Minibinder variants against ATP synthase subunit delta

A binder at this site had to cover nonpolar side chains that lay among charged ones of both signs. On ATP synthase subunit delta from Anaerofustis, the largely helical surface mixed leucine, valine and phenylalanine with aspartate, glutamate, lysine and arginine. Shielding the first group from water is generally favorable, whereas burying the second without polar partners is costly.

Target sequence: MSSASYRYAYSLSELCIEENMMEVVYKEFTDFYELLNKSEELYTLLSDETFKKEDKKRVIDNVFDKDDNIMLKNFLFLLVDKNRIGEIKLIYLDFKNLYLEHSGILNVEVKSANELSEELIGSLKNKLSDKFNKKIILSKSVDKNIIGGMILYINGKMIDLSVKNELDMIKRQLKETKIV

Starting minibinder, 66 residues: SKEMKELLEELKQFGNDPLSMMFKRILIALLAIIEQKKAEGVDPKEIAIYEKMYNAVMQDLKERNQ

Structure prediction before any mutation:
């Protein structure tokens, strides 16, 4: 997550919340993200500076139906003007996480050295739900490179519970990450 | 334009699912840009960049509908 990418995503999410447009814009942005993943040519056109900004905006303007939400379109125009449209895929991922936070869902990825029992998963889910007062969607994976313990990612933010980082944990406890 | 009318007619043979419609709109925009640049006398090398993009997107649309 780059700080610039997050700031753009945050600004869009705040506007969406103010205008009660979060669901509509999320669906439209997801469709556009899928288009970019299916068309390397479109992504190249938008991100490559050999194409003129007015031409990029013309293509964006035409991608959306005239009845589509103008909010996302104007946001994409801003990214073109600021030469940030090349980060659009990262900005979408940050926006998706903000959408999920808005919906009261917390996505948790657990990476561990060994496979976790269903009982441990259930206990972890309950503890996270109690701590954050949100619905937990938990995914798990095994990473043998983790030397003991587990690593949690909450909405893309790493929470370091690995045993190999015990010394760093004391240092990090002075800078505890607040998850919003 | 005659070329734009021909494109619009050709696009009718492809599906109207959301992704296909996005490709169709991109092609329309690219053709309009190309025609405007030709009318303005823009360097053929610059126009060729847009023409290559147009052809690639058209190929993508055709492959999706096979």
């Amino acid at each position: 997550m780059s700080s610039a990418s997050y700031r753009y995503a945050y600004s869009l999410s705040e506007l969406c919340i103010e205008e009660n447009m979060m669901e509509v814009v999320y669906k439209e942005f997801t469709d556009f993200y899928e288009l970019l993943n299916k068309s390397e040519e479109l992504y190249t056109l938008l991100s490559d500076e050999t194409f003129k900004k007015e031409d990029k905006k013309r293509v964006i303007d035409n991608v959306f139906d005239k009845d589509d939400n103008i909010m996302l379109k104007n946001f994409l125009f801003l990214l073109v003007d600021k030469n940030r449209i090349g980060e659009i895929k990262l900005i979408y991922l940050d926006f998706k996480n903000l959408y999920l936070e808005h919906s009261g869902i917390l996505n948790v990825e657990v990476k561990s050295a060994n496979e976790l029992s269903e009982e441990l998963i259930g206990s972890l889910k309950n503890k996270l739900s109690d701590k954050f007062n949100k619905k937990i969607i938990l995914s798990k994976s095994v990473d043998k490179n983790i030397i003991g313990g587990m690593i949690l990612y909450i909405n893309g933010k790493m929470i370091d519970l690995s045993v190999k980082n015990e010394l760093d944990m004391i240092k990090r406890q002075l800078k505890e990450t607040k998850i919003v | 334009s005659k070329e734009m009318k021909e494109l619009l007619e050709e696009l009718k043979q492809f599906g109207n699912d959301p992704l296909s419609m996005m490709f169709k709109r991109i092609l329309i925009a690219l053709l309009a840009i190309i025609e405007q640049k030709k009318a303005e006398g823009v360097d053929p090398k610059e126009i060729a960049i847009y023409e290559k993009m147009y052809n690639a997107v058209m190929q993508d649309l055709k492959e999706r509908n096979q």

All structures and binding outcomes here were computational estimates, and none was measured. Each variant was made from the running best and compared with it, beginning with the starting design, which the model could not place reliably on the target.

1. The first variant had tryptophan in place of Ile33, in binder helix 2, where the uncertain starting pose left the isoleucine without assignable partners. It ranked lower than the start. Its own placement was also unreliable, so contacts could not show whether the bulky indole ring was the difficulty.

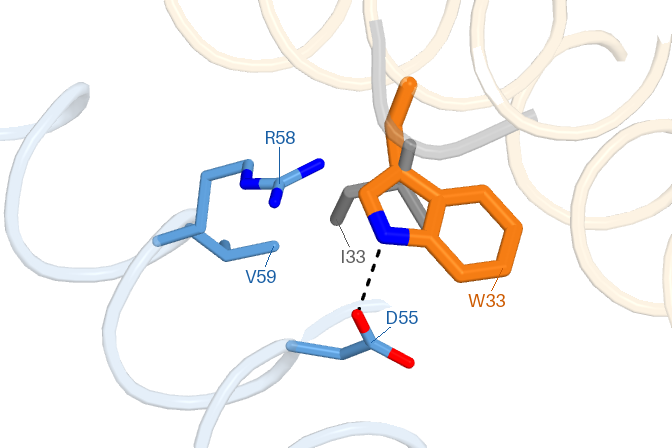
Tryptophan (orange) in place of binder Ile33 (gray), with target Asp55, Arg58 and Val59 in blue. In every panel, a dashed line is a polar contact in that particular model; the text goes by what most predictions agree on, which may be fewer bonds.

2. Tyrosine in place of Ile33 put a smaller aromatic ring, bearing a hydroxyl, at the same binder position. The modelled interaction got weaker, and isoleucine stayed. No dependable pose emerged, although the two results together suggested that this position disfavored aromatic side chains.

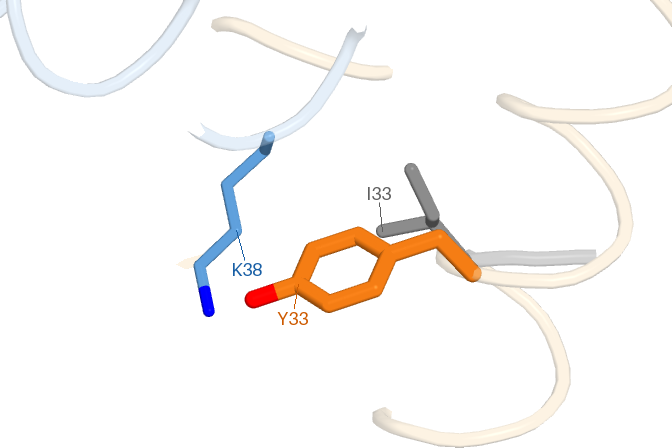
Tyrosine in place of binder Ile33, with the old binder laid onto the new pose and target Lys38 drawn.

3. Lysine in place of Leu19 brought a positive charge to a nonpolar position in binder helix 2 whose contacts were undefined. The ranking hardly moved, and the mutation was not kept. The complex remained too uncertain to interpret.

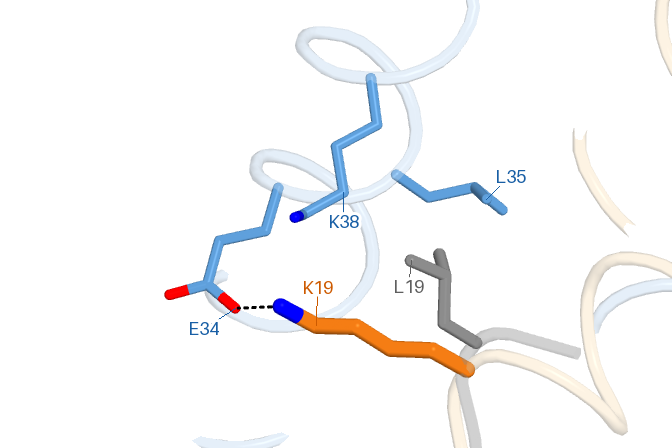
Lysine in place of binder Leu19, with target Glu34, Leu35 and Lys38.

4. In binder helix 3, arginine in place of Tyr50 exchanged an aromatic ring with no established partners for a flexible cation. This variant was a poorer predicted binder and was dropped. Without a trustworthy pose, the decline could not be traced to any contact.

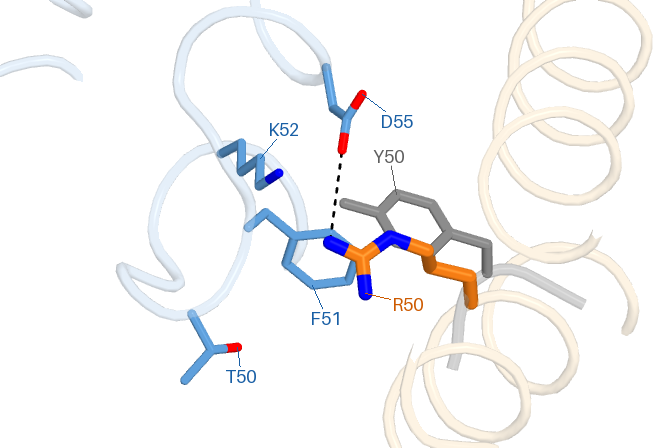
Arginine in place of binder Tyr50, with target Thr50, Phe51, Lys52 and Asp55.

5. Glutamine in place of Ala32 put a longer, polar side chain in binder helix 2, where the alanine's contacts were likewise unknown. By the model, the variant was about as likely to bind as the start, which remained the running best. Its position on the target was still unresolved.

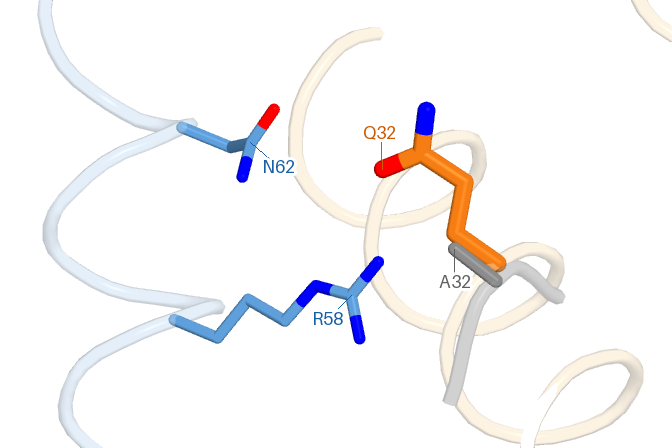
Glutamine in place of binder Ala32, with target Arg58 and Asn62.

6. Glutamate in place of Ile33 introduced an acid at this nonpolar position of binder helix 2, still without defined partners. The variant ranked lower and was set aside. It gave no reliable geometry, but with an acid and two aromatics all falling below isoleucine, a preference for a moderately sized aliphatic side chain seemed plausible.

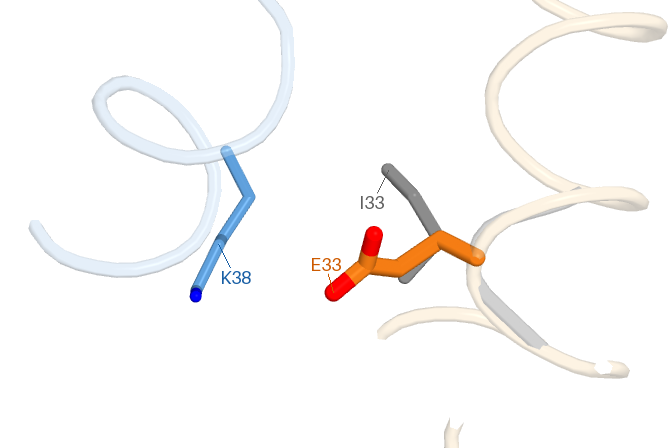
Glutamate in place of binder Ile33, with the old binder superimposed on the new pose and target Lys38 drawn.

7. Arginine in place of Ile49 put a long, charged side chain in binder helix 3, where no contacts could be assigned to the isoleucine. The result was a better predicted binder, which became the running best. The model now settled on a pose in which Arg49 formed a salt bridge with target Asp48, hydrogen-bonded to Thr50 and lay against Phe51. This partly polar target loop probably suited a polar neighbor better than a pure hydrocarbon.

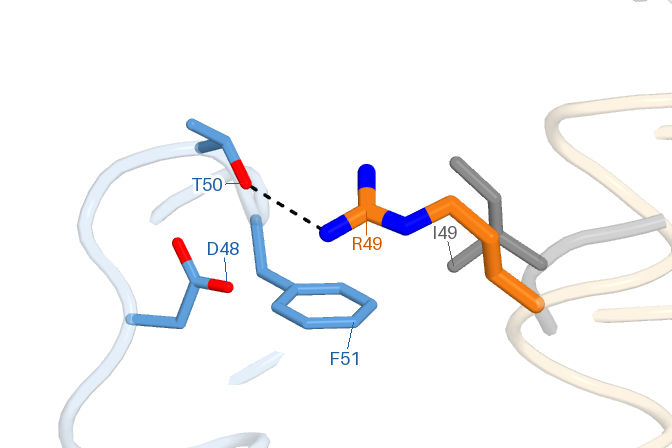
Arginine in place of binder Ile49, with target Asp48, Thr50 and Phe51.

8. Alanine in place of Lys37 shortened a side chain in binder helix 2 that had formed a salt bridge with target Asp55. The modelled interaction weakened, so lysine was retained. Alanine made no consistent contact with the target, and a methyl group probably offered too little length or polarity for this charged part of the site.

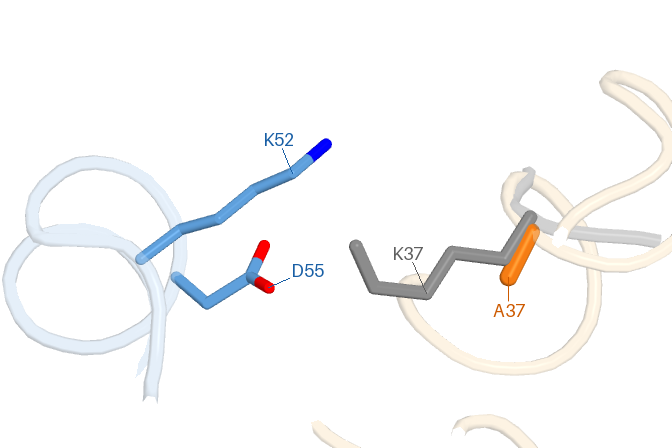
Alanine in place of binder Lys37, with target Lys52 and Asp55.

9. Near the end of binder helix 3, valine in place of Arg64 removed a side chain that had no lasting contact with the target. This variant ranked far higher and became the running best, carrying Arg49 with it. Val64 rested against target Lys38. The gain may have come from fitting a compact nonpolar group against the lysine's hydrocarbon stem, from removing a positive charge near its amine, or from both.

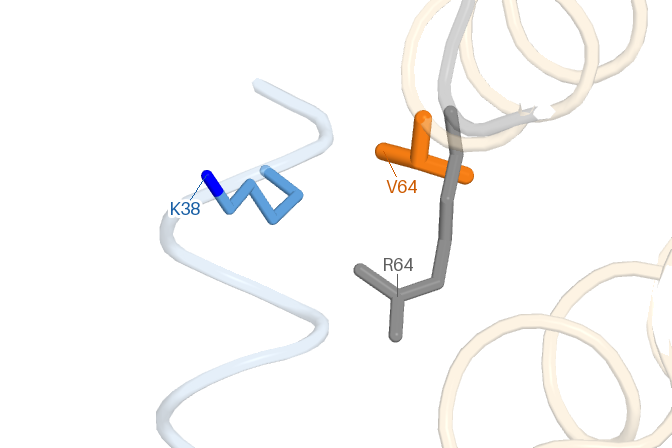
Valine in place of binder Arg64, with target Lys38.

10. Methionine in place of Val64 put a longer, unbranched chain where the binder's valine had touched target Lys38. The variant was less likely to bind, by the model, and valine stayed. Methionine found no steady partner. Elsewhere, binder Arg25 lost its salt bridge and packing with target Asp65 and gained a hydrogen bond to the backbone of Asn62. Being uncharged was apparently not enough to match valine, whose short, branched shape probably mattered too.

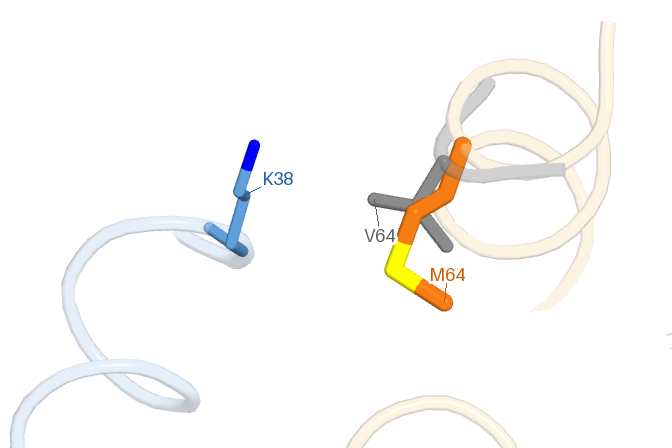
Methionine in place of binder Val64, with target Lys38.

11. Valine in place of Met53 shortened a residue in binder helix 3 that had lain against target Glu41 and Leu45. The modelled interaction got stronger, and the mutation joined Arg49 and Val64 in the running best. Val53 kept only the contact with Leu45, which binder Tyr50 now reached as well. Binder Arg25 traded its salt bridge with target Asp65 for a hydrogen bond to the Asn62 backbone, but that had also happened in the lower-ranked variant 10. A likelier explanation was that the smaller side chain let helix 3 settle better around Leu45.

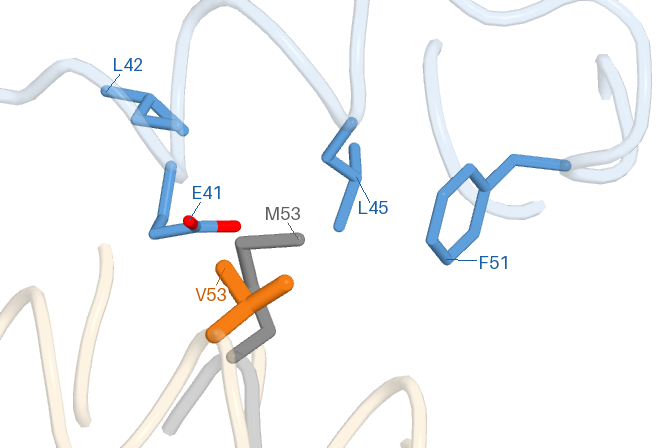
Valine in place of binder Met53, with target Glu41, Leu42, Leu45 and Phe51.

12. Isoleucine in place of Ala29 added bulk in binder helix 2, where alanine had touched target Asn62. The variant ranked about level with the running best and was not carried forward. Isoleucine reached target Arg58 and Val59 as well as Asn62, while binder Ile26 lost its contact with Val59. The added packing may simply have displaced packing that was already there.

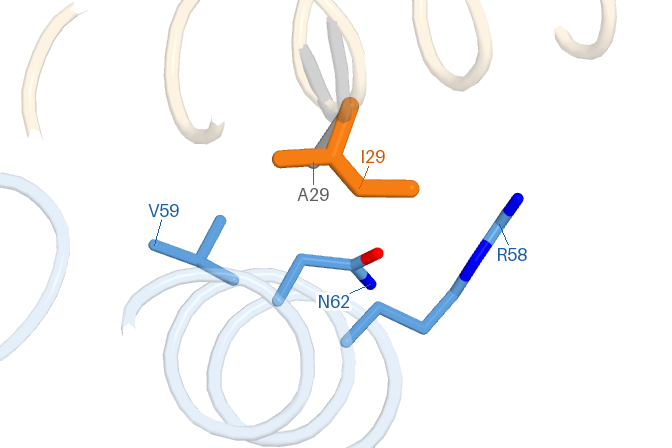
Isoleucine in place of binder Ala29, with target Arg58, Val59 and Asn62.

13. Valine in place of Leu30 trimmed a side chain in binder helix 2 that had only grazed target Leu45 and Val59. Predicted binding was essentially unchanged, and leucine remained. Valine kept a marginal contact with Val59 alone, suggesting that neither side chain contributed much to the interface.

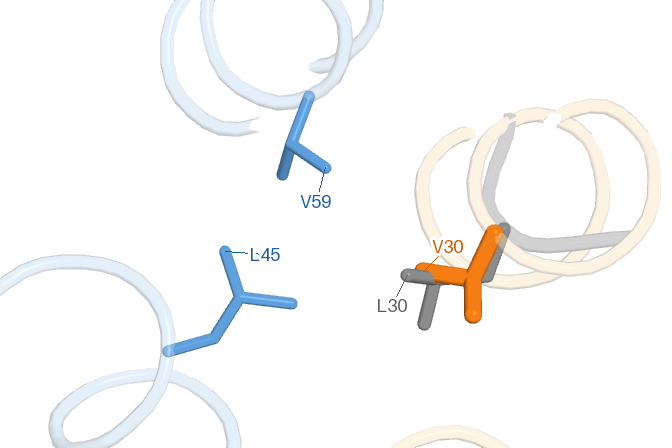
Valine in place of binder Leu30, with target Leu45 and Val59.

14. Threonine in place of Arg49 changed the binder residue that had paired with target Asp48, hydrogen-bonded to Thr50 and leaned on Phe51. It made neither a better nor a poorer predicted binder, so arginine was kept. Threonine held only the Phe51 contact, but binder Tyr50 gained a hydrogen bond to the backbone of target Lys52, and binder Val53 now met Phe51. The salt bridge thus appeared dispensable in this background. Either the new contacts compensated, or a polar residue able to touch Phe51 was sufficient.

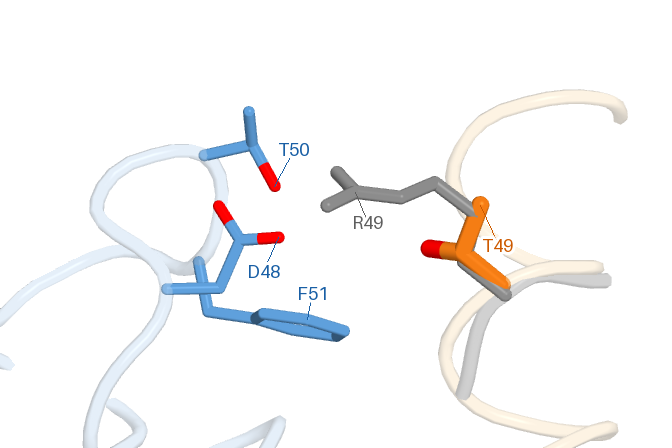
Threonine in place of binder Arg49, with target Asp48, Thr50 and Phe51.

15. Glutamine in place of Lys37 neutralized a binder side chain that had formed a salt bridge with target Asp55 while lying near the positive charge of target Lys52. The modelled interaction stayed about as strong, and the running best was unchanged. Glutamine had no persistent target contact, so loss of the salt bridge alone could not explain alanine's earlier decline. Relief of repulsion may have offset that loss in part for both, with glutamine's length and polarity better suiting the surroundings, but the contacts did not distinguish them.

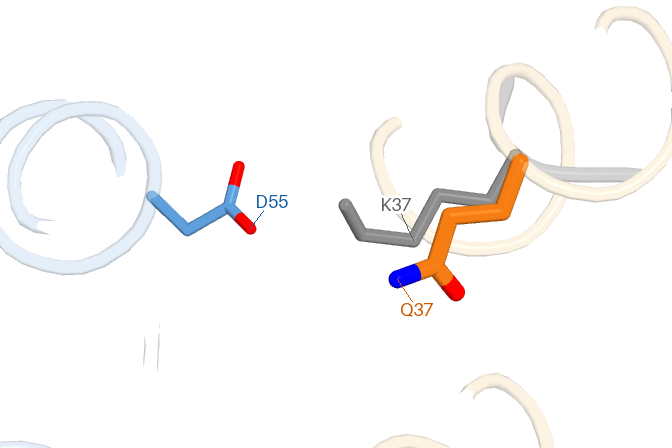
Glutamine in place of binder Lys37, with target Asp55.

16. Lysine in place of Phe23 put a charge in binder helix 2, where the ring had covered target Leu35, Lys38 and Ser39. The variant ranked lower and was dropped. Lysine touched only Leu35, and binder Asp60 lost its hydrogen bond and packing with target Ser39. New contacts from binder Met22 to target Phe64 and from binder Val53 to target Leu42 evidently did not compensate. The likely costs were the loss of a broad nonpolar surface and the arrival of a cation near target Lys38.

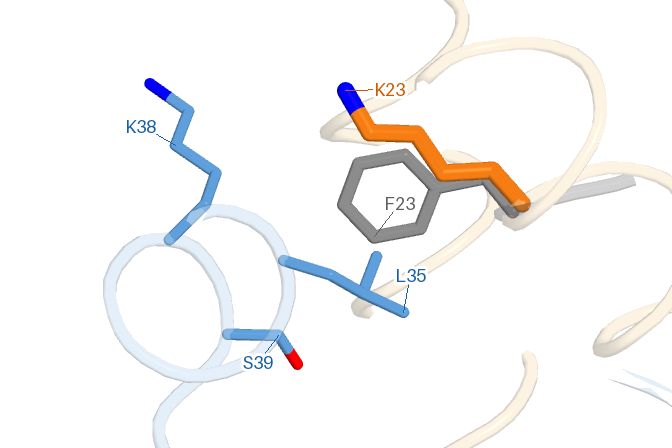
Lysine in place of binder Phe23, with target Leu35, Lys38 and Ser39.

The best design overall was variant 11, with arginine in place of Ile49, valine in place of Met53 and valine in place of Arg64. It ranked far higher than the start, and its interface was predicted with confidence.

Final sequence: SKEMKELLEELKQFGNDPLSMMFKRILIALLAIIEQKKAEGVDPKEIARYEKVYNAVMQDLKEVNQ

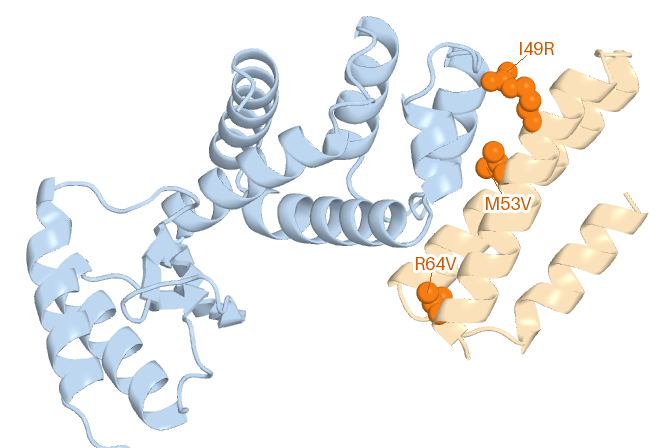
The whole final complex, with the target pale blue, the binder pale orange and the mutated binder side chains Arg49, Val53 and Val64 as orange spheres.

The predictions favored a binder with a nonpolar face on helix 2. There, Leu19, Met22, Phe23 and Ile26 gathered around target Leu35, with Ile26 extending to target Leu42, Val59 and Val63, while binder Ile33 lay against target Asp55 and Arg58. From helix 3, Tyr50 and the compact Val53 covered target Leu45. Hydrogen bonds bordered this packing, running from binder Arg25 to the backbone of target Asn62 and Val63, and from binder Gln36, Tyr50 and Asp60 to target Arg58, Asp55 and Ser39, respectively. The roles of binder Met22, Arg25, Ile26, Gln36 and Asp60 rested on the modelled structure alone, since none was mutated.

At the binder's edges, the predictions favored a polar residue touching target Phe51 at position 49, where arginine and threonine both served, and a long polar one at 37, either lysine or glutamine. Valine was preferred at 64, although its contact with target Lys38 was not evident in the final complex. Extra bulk at 29 and a shorter chain at 30 brought no predicted benefit. The choices to avoid, by the model, were lysine at 23, alanine at 37, methionine at 53, and arginine or methionine at 64. Tryptophan, tyrosine or glutamate at 33, isoleucine at 49 and arginine at 50 were also disfavored, though only in designs that lacked a reliable pose.